Scientist: What is the target, and where does the binder sit?

Colleague: The target is dephospho-CoA kinase from Actinomycetes, the enzyme that completes coenzyme A synthesis. The site spans several helices and nearby loops, mixing hydrophobic patches with charged side chains. All structures and binding effects here are predicted by computation rather than measured.

Scientist: The target sequence is: MIRIGLTGGIGAGKSTAARHFARLGAHLIDADVLAREVLDPGTPGLAAVVDRFGPGVLAPAEPGDDRGDAGGPDRLDRLDRPRLAAIVFDDAAALADLNSIVHPLVHRRTREELDRIARAEPDAVVVHDIPLLYEAGLAGQMDLVVVVSAEPQVRVERAVARGMDAADVRRRIAGQADDARRESIADVVLRNDGAEADLAEQVRAVWRERVLPLLAARA

The starting design, a helical minibinder of 66 residues, is: SRRRLRRSRRFRRLVRRLYRFMRRVMGGNGFPDIFEDLVFEAESDDDLPERVLQRVLLYPIYRRRR

This is the structural model for those sequences.
Amino acid sequence: MIRIGLTGGIGAGKSTAARHFARLGAHLIDADVLAREVLDPGTPGLAAVVDRFGPGVLAPAEPGDDRGDAGGPDRLDRLDRPRLAAIVFDDAAALADLNSIVHPLVHRRTREELDRIARAEPDAVVVHDIPLLYEAGLAGQMDLVVVVSAEPQVRVERAVARGMDAADVRRRIAGQADDARRESIADVVLRNDGAEADLAEQVRAVWRERVLPLLAARA
Amino acid sequence: SRRRLRRSRRFRRLVRRLYRFMRRVMGGNGFPDIFEDLVFEAESDDDLPERVLQRVLLYPIYRRRR
Repeated sequence: MIRIGLTGGIGAGKSTAARHFARLGAHLIDADVLAREVLDPGTPGLAAVVDRFGPGVLAPAEPGDDRGDAGGPDRLDRLDRPRLAAIVFDDAAALADLNSIVHPLVHRRTREELDRIARAEPDAVVVHDIPLLYEAGLAGQMDLVVVVSAEPQVRVERAVARGMDAADVRRRIAGQADDARRESIADVVLRNDGAEADLAEQVRAVWRERVLPLLAARA
Repeated sequence: SRRRLRRSRRFRRLVRRLYRFMRRVMGGNGFPDIFEDLVFEAESDDDLPERVLQRVLLYPIYRRRR
């Protein structure tokens, strides 16, 4: 199994690069999806959250929300995520307690996904879509680190084309860790300043020149 | 459209509140990229707080608070 860490700044095209890796046969693991799933109805994560924060963090029952396909043998409650957010936004101790519940569950869930993939496909390539890759110091856990980059002006233009305020976007990009710092942990930098086809060709080149040799070396 | 632009006064206040919260929790490093992605992906006023919470729960720097 080869583990690729994928990251990039706003407007750089990280999700586009991820789709091209998937077209080549990579499995995508999205850390945000796993973090959501560990607090889904019927999970030990939700039970632990209710134990710490009380049943007031559960969503009110609605007619039509109680569908048979949503639960197992027992009726399953859902987390009121906005309410939980409101509790922890102003209470650092509460947020620390919530992190203590969630982090080990996300770690376990990630290992379970990797094991499932490895059982089905021992030579699998996995792309970890991790927005926190640099900030969390996770680069050392990857076989290959790929950073998607674009010129700041291109990133502003793309964000504005999607309806964001230009002054806000420019201010936020100016306050970010610069691309050189992210690129310093990269094994490969993908340049997404042009057409999607150019990015797709770079992904194919990475697959041919870096990913396939790593797979062969592990065989 | 797949994404809706939210320019209401209420939404702008929410964005500022959540920006300050994430900056406090994450200490400033890497934060702008993460926050911009969350604002870009949000579908509603209620969606953004949920996305902010989920991302903060993944952030290892928060675990350094003892």

What happens with F21Y, in the binder's second helix?

Colleague: It ranks worse. F21 rests against target F89 and L95, whereas the tyrosine variant cannot be placed reliably. The added hydroxyl may be unwelcome in that greasy patch.

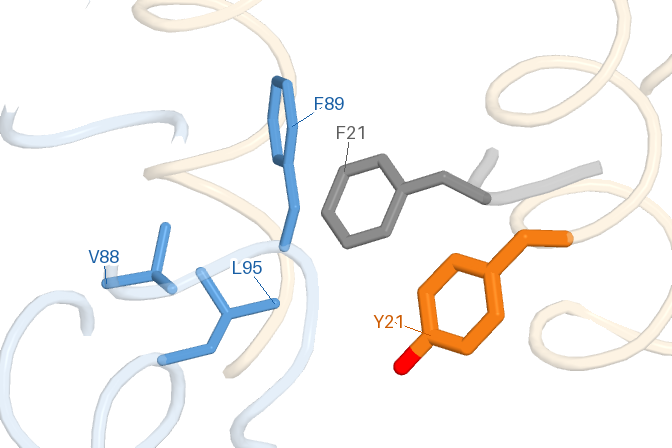
F21Y laid onto the parent's pose, with the old side chain gray, the new one orange, and target V88, F89 and L95 blue. Here and below, any dashes link polar atoms that lie close in one sampled model; the text follows the consensus of the predictions, so the two can differ.

Scientist: What about F40K in helix 3, with E50H in helix 4?

Colleague: The pair ranks worse. In the parent, F40 touches target R162 and M164, and E50 forms salt bridges with target R36 and R81. The variant has no dependable pose; losing either the ring or the negative charge could be responsible.

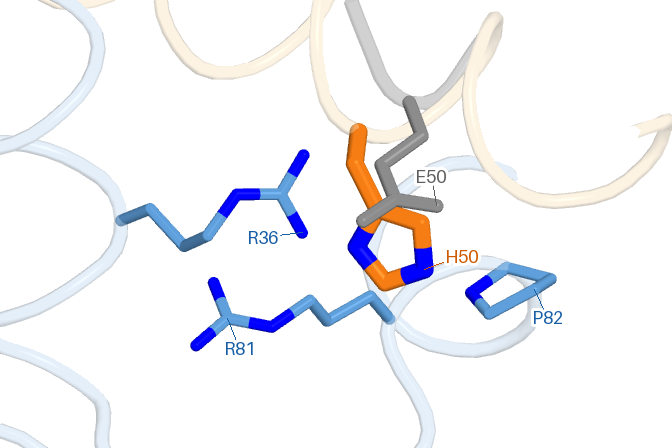
E50H beside target R36, R81 and P82.

Scientist: How does E36Y, in helix 3, fare?

Colleague: The modelled interface improves greatly, and this becomes the parent. The glutamate touches target I10 and forms a salt bridge with R172. Tyrosine keeps both neighbours, hydrogen-bonds to R172 and also reaches target M164. Its ring probably suits this spot by covering nonpolar surface while retaining a polar tip. Nearby, binder V39 and F40 gain contacts, though D33 loses target Q176.

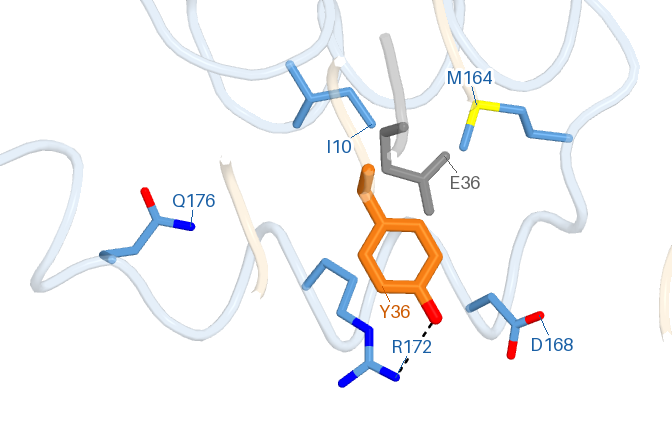
E36Y with target I10, M164, D168, R172 and Q176.

Scientist: This step combines P60L and Y62F in helix 4. What follows?

Colleague: It ranks worse, so the parent stays. Neither original residue has a steady partner, while L60 meets target L95 and N99, and F62 meets target L138. However, the pose shifts, and binder L53 and L57 lose target V88 and V102, respectively. Such losses may outweigh the gains, but neither edit can be singled out.

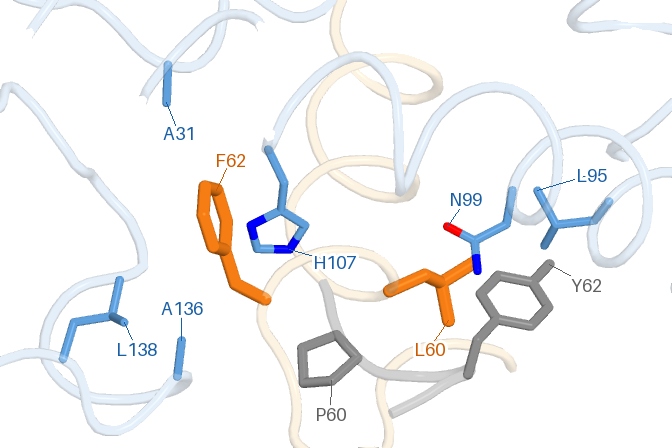
P60L and Y62F, with the old binder laid onto the new pose, near target L95, N99 and L138.

Scientist: And P49M with E50D, earlier in that helix?

Colleague: Together they rank better, and both are carried forward. Proline touches only target F89, while methionine extends across P82, A85, A86 and F89. Aspartate stays against target R81 and makes a salt bridge with R36. A flexible hydrophobic chain beside a short acid plausibly matches this surface, though their contributions cannot be separated.

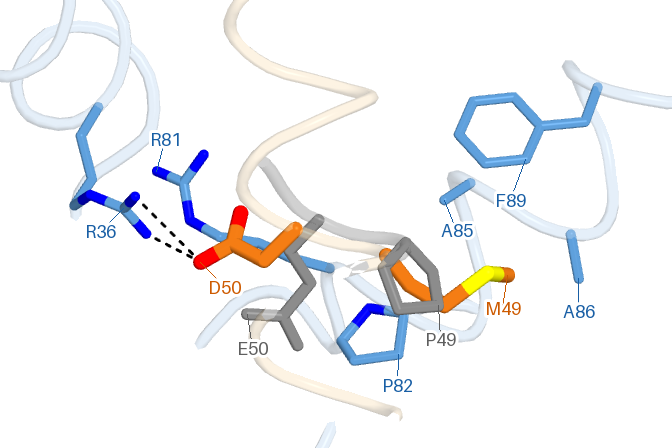
P49M and E50D with target R36, R81, P82, A85, A86 and F89.

Scientist: Does the charge reversal R16E, in helix 2, matter?

Colleague: The ranking is essentially unchanged, and the edit is not kept. Neither side chain has a lasting contact with the target, which probably explains the indifference.

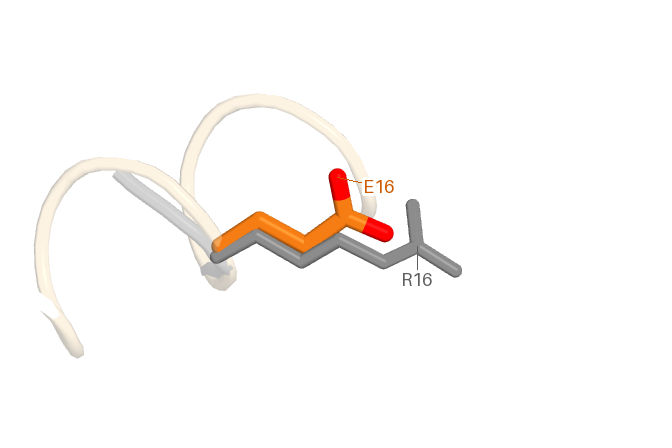
R16E, with the old binder laid onto the new pose and no target residue close enough to draw.

Scientist: What do I34V in helix 3 and L53F in helix 4 do?

Colleague: The modelled interface deteriorates. Valine keeps target L132 but loses E135. Phenylalanine adds target R81, L84, V88 and L98 to leucine's A85 and F89, yet binder M49 loses target A85 and A86. The ring may displace its neighbour, or the smaller valine may be the cost.

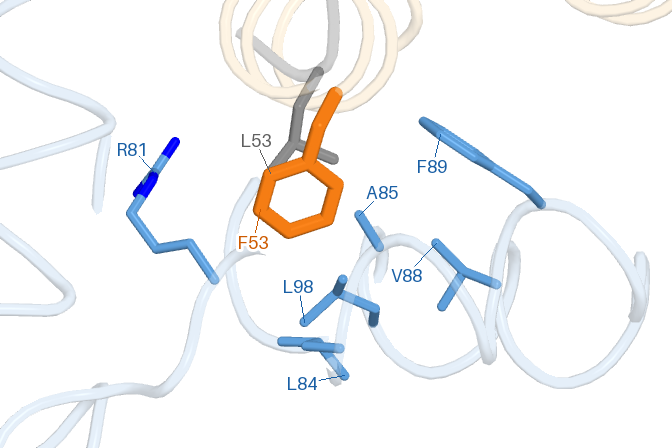
L53F among target R81, L84, A85, V88, F89 and L98.

Scientist: Suppose helix 3 takes I34F and F40L?

Colleague: That ranks about the same, leaving the parent in place. Either residue at 34 touches target L132 and E135. At 40, leucine keeps target I10 and trades A159 and R162 for D168, V169 and R172. Helix 1 gains contacts while binder D33 loses a salt bridge, so the changes may cancel.

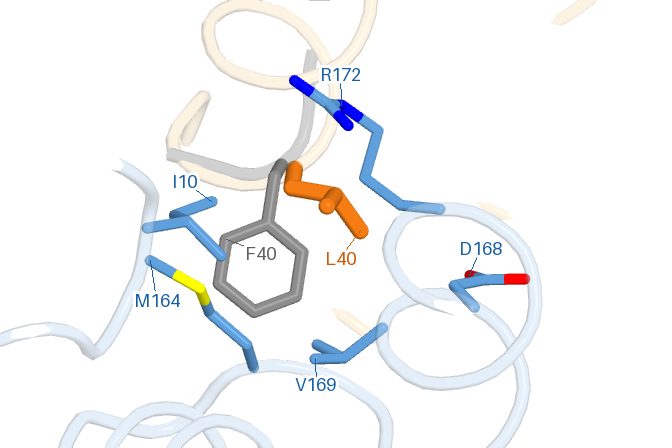
F40L, with the old binder laid onto the new pose, near target I10, D168, V169 and R172.

Scientist: What comes of R6W, in helix 1?

Colleague: It ranks worse. Arginine only grazes the target's R162, G163 and M164, while tryptophan settles against them, and binder R3 gains a hydrogen bond to the target backbone. These added contacts do not explain the decline.

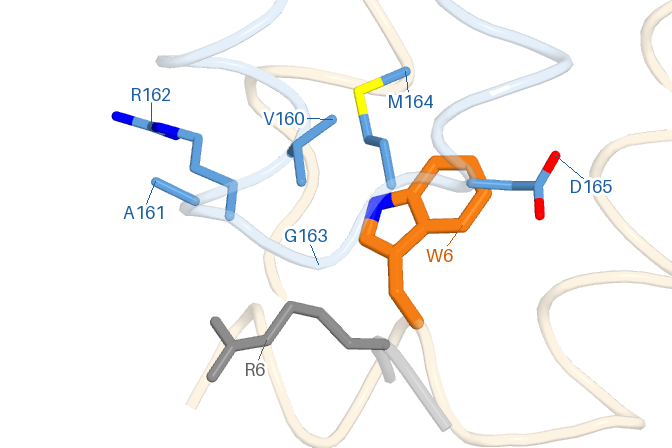
R6W beside the target stretch from V160 to D165.

Scientist: And R6T, paired with L57V in helix 4?

Colleague: This step also ranks worse. Threonine has no steady contact. Valine preserves leucine's contacts with target L98 and V102 and its backbone hydrogen bond to H103. Being shorter and branched near the backbone, valine may fill the space and support the helix less well, but losing R6 could matter too.

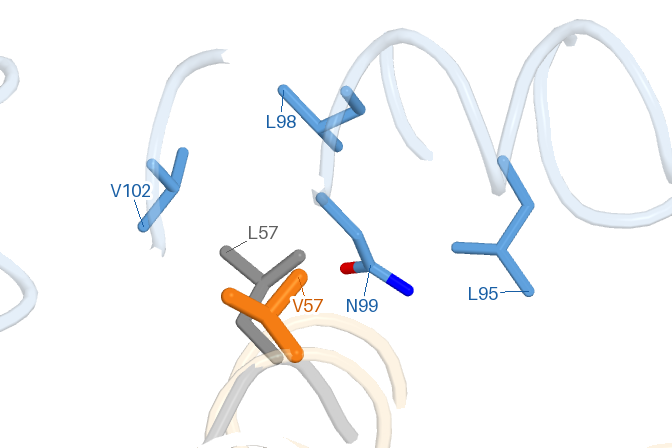
L57V with target L95, L98, N99 and V102.

Scientist: How about D37Y in helix 3, together with L57S?

Colleague: The modelled interface deteriorates sharply. Position 37 touches target I10 either way. Serine keeps the backbone bond to target H103 and adds a hydrogen bond to N99, but gives up L98 and V102. Uncovering that hydrophobic patch is a likely cost, although the effect of D37Y is not isolated.

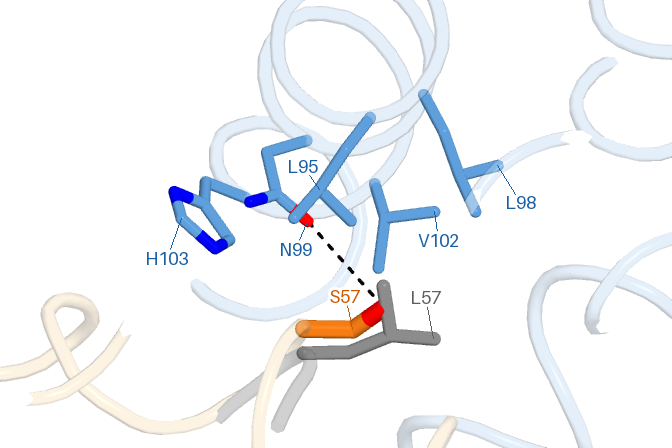
L57S with target L95, L98, N99, V102 and H103.

Scientist: What does P60L do by itself?

Colleague: It ranks better and becomes the parent. Proline here touches target H103, whereas leucine lies against L95 and N99 in a shifted pose. Binder R3 and R6 gain salt bridges to target D165 and D168, while R55 loses its bridge to target D32. Leucine may both extend the hydrophobic face and regularize the helix. The earlier pairing with Y62F had a different parent, so Y62F is only a suspect for that result.

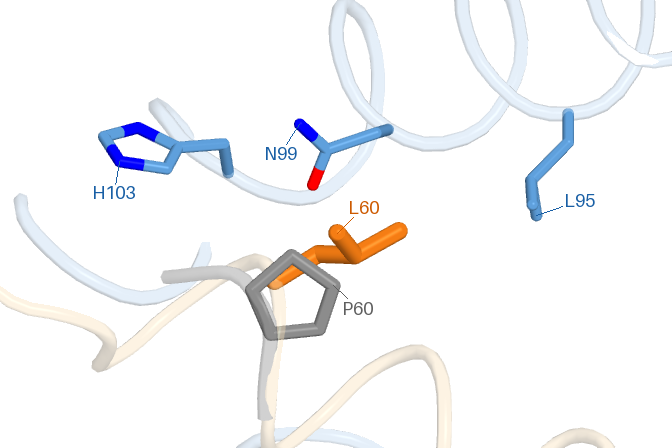
P60L beside target L95, N99 and H103.

Scientist: And F40L alone, on this parent?

Colleague: There is no appreciable change, so F40 stays. Both side chains touch target D168 and V169, with leucine exchanging M164 for I10 and R172. Either hydrophobic shape seems acceptable here.

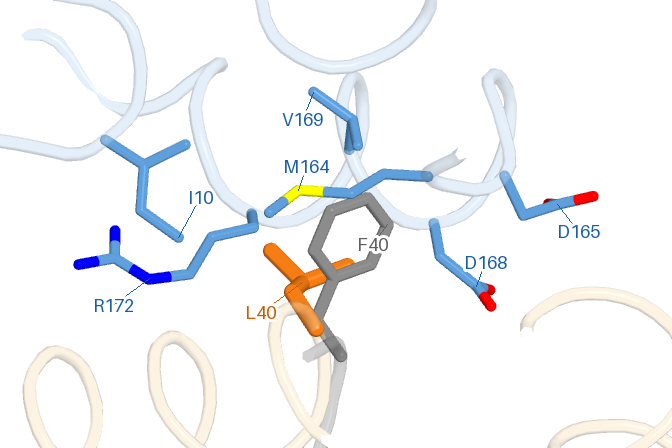
F40L with target I10, M164, D168, V169 and R172.

Scientist: What is the outcome of D37R with M49K?

Colleague: The design ranks worse. D37 has a salt bridge with target R172; arginine forfeits it and sits near the similarly charged target R162. Lysine at 49 retains target P82 and F89 but loses A85 and A86. Repulsion and reduced nonpolar contact could both contribute.

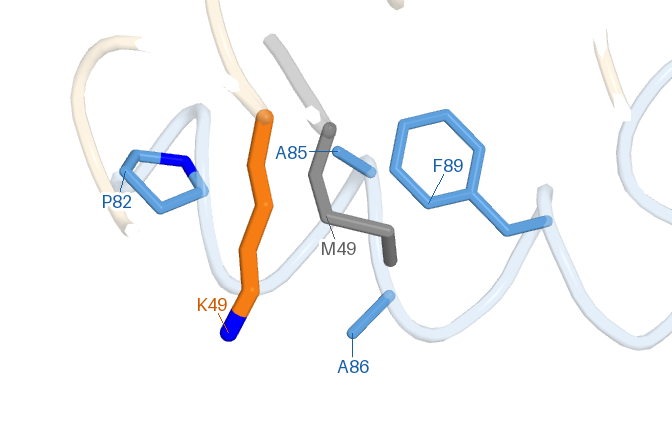
M49K beside target P82, A85, A86 and F89.

Scientist: How do M49R and L58Y, both in helix 4, compare with the parent?

Colleague: They make the modelled interface deteriorate. Arginine, like lysine, misses target A85 and A86. Tyrosine at 58 keeps target A31 but swaps D32 for I130 and L132, and binder Q54 loses a hydrogen bond to D32. Despite gains at binder R55 and Y59, either edit may upset the fit.

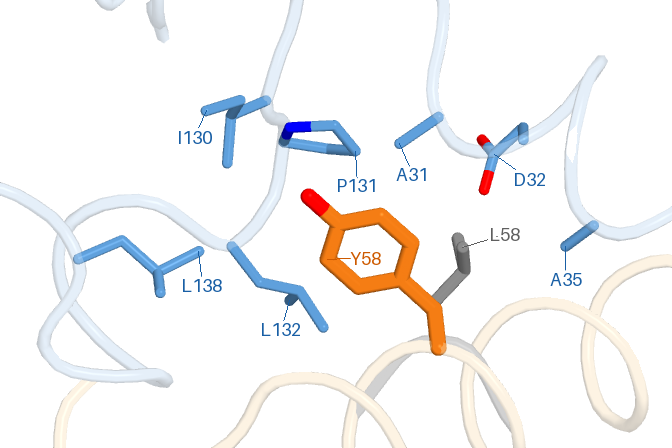
L58Y among target A31, D32, I130 and L132.

Scientist: What about M49F?

Colleague: It ranks worse. Phenylalanine touches target P82, A85, A86 and F89 just as methionine does, while the distant binder Y62 loses target V106. The local contacts do not explain the result; perhaps a rigid ring follows this surface less closely than a flexible chain.

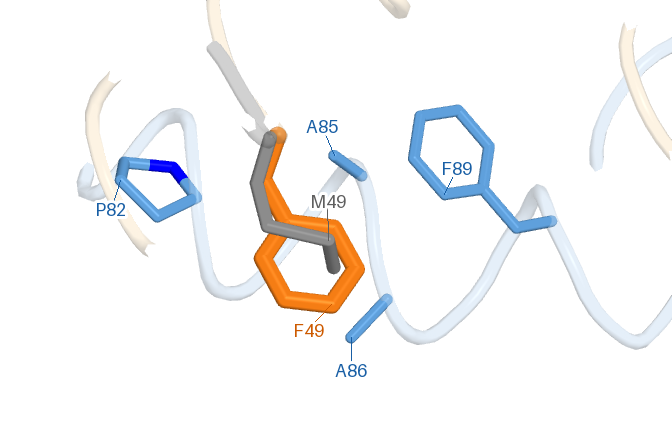
M49F with target P82, A85, A86 and F89.

Scientist: Which design is best overall?

Colleague: The one carrying E36Y, P49M, E50D and P60L. It ranks far better than the start, and its interface is predicted with confidence. Its sequence is: SRRRLRRSRRFRRLVRRLYRFMRRVMGGNGFPDIFYDLVFEAESDDDLMDRVLQRVLLYLIYRRRR

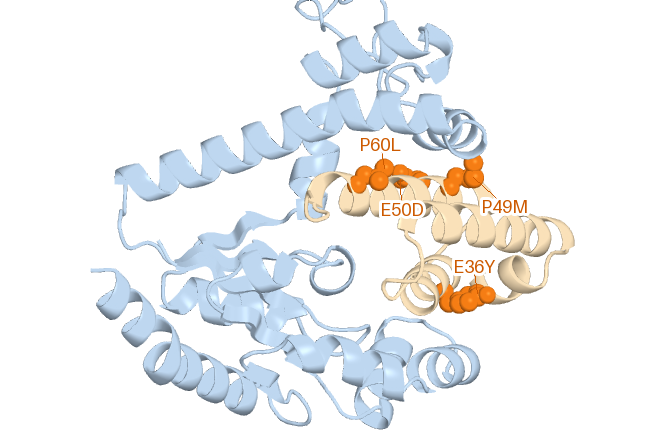
The final complex, with the target pale blue, the binder pale orange and side chains that differ from the start as orange spheres.

Scientist: So what does this target want from a binder?

Colleague: The predictions favor a hydrophobic face built from helices 2 and 4. Binder L18, F21, V25, V52, L53, V56, L57 and L60 cover target F89, L95 and L98, while I61 and Y62 continue toward target V106 and H107. Methionine is favored at 49, and leucine over proline at 60.

Around that face, they favor complementary charges: binder acids at 37 and 50 facing target arginines, and binder arginines at 3, 6 and 17 facing target aspartates. Position 40 accepts phenylalanine or leucine. Tyrosine at 36 brings the largest predicted gain, although it is not among the final model's steady contacts.

The predictions argue against a hydroxyl at 21, tryptophan at 6 and phenylalanine at 49. Less certainly, because those edits come in pairs, they disfavor positive charge at 37 or 49, larger rings at 53 or 58, and a smaller or polar residue at 57. Extra contacts alone do not ensure a better modelled interface, especially when neighbouring residues lose theirs.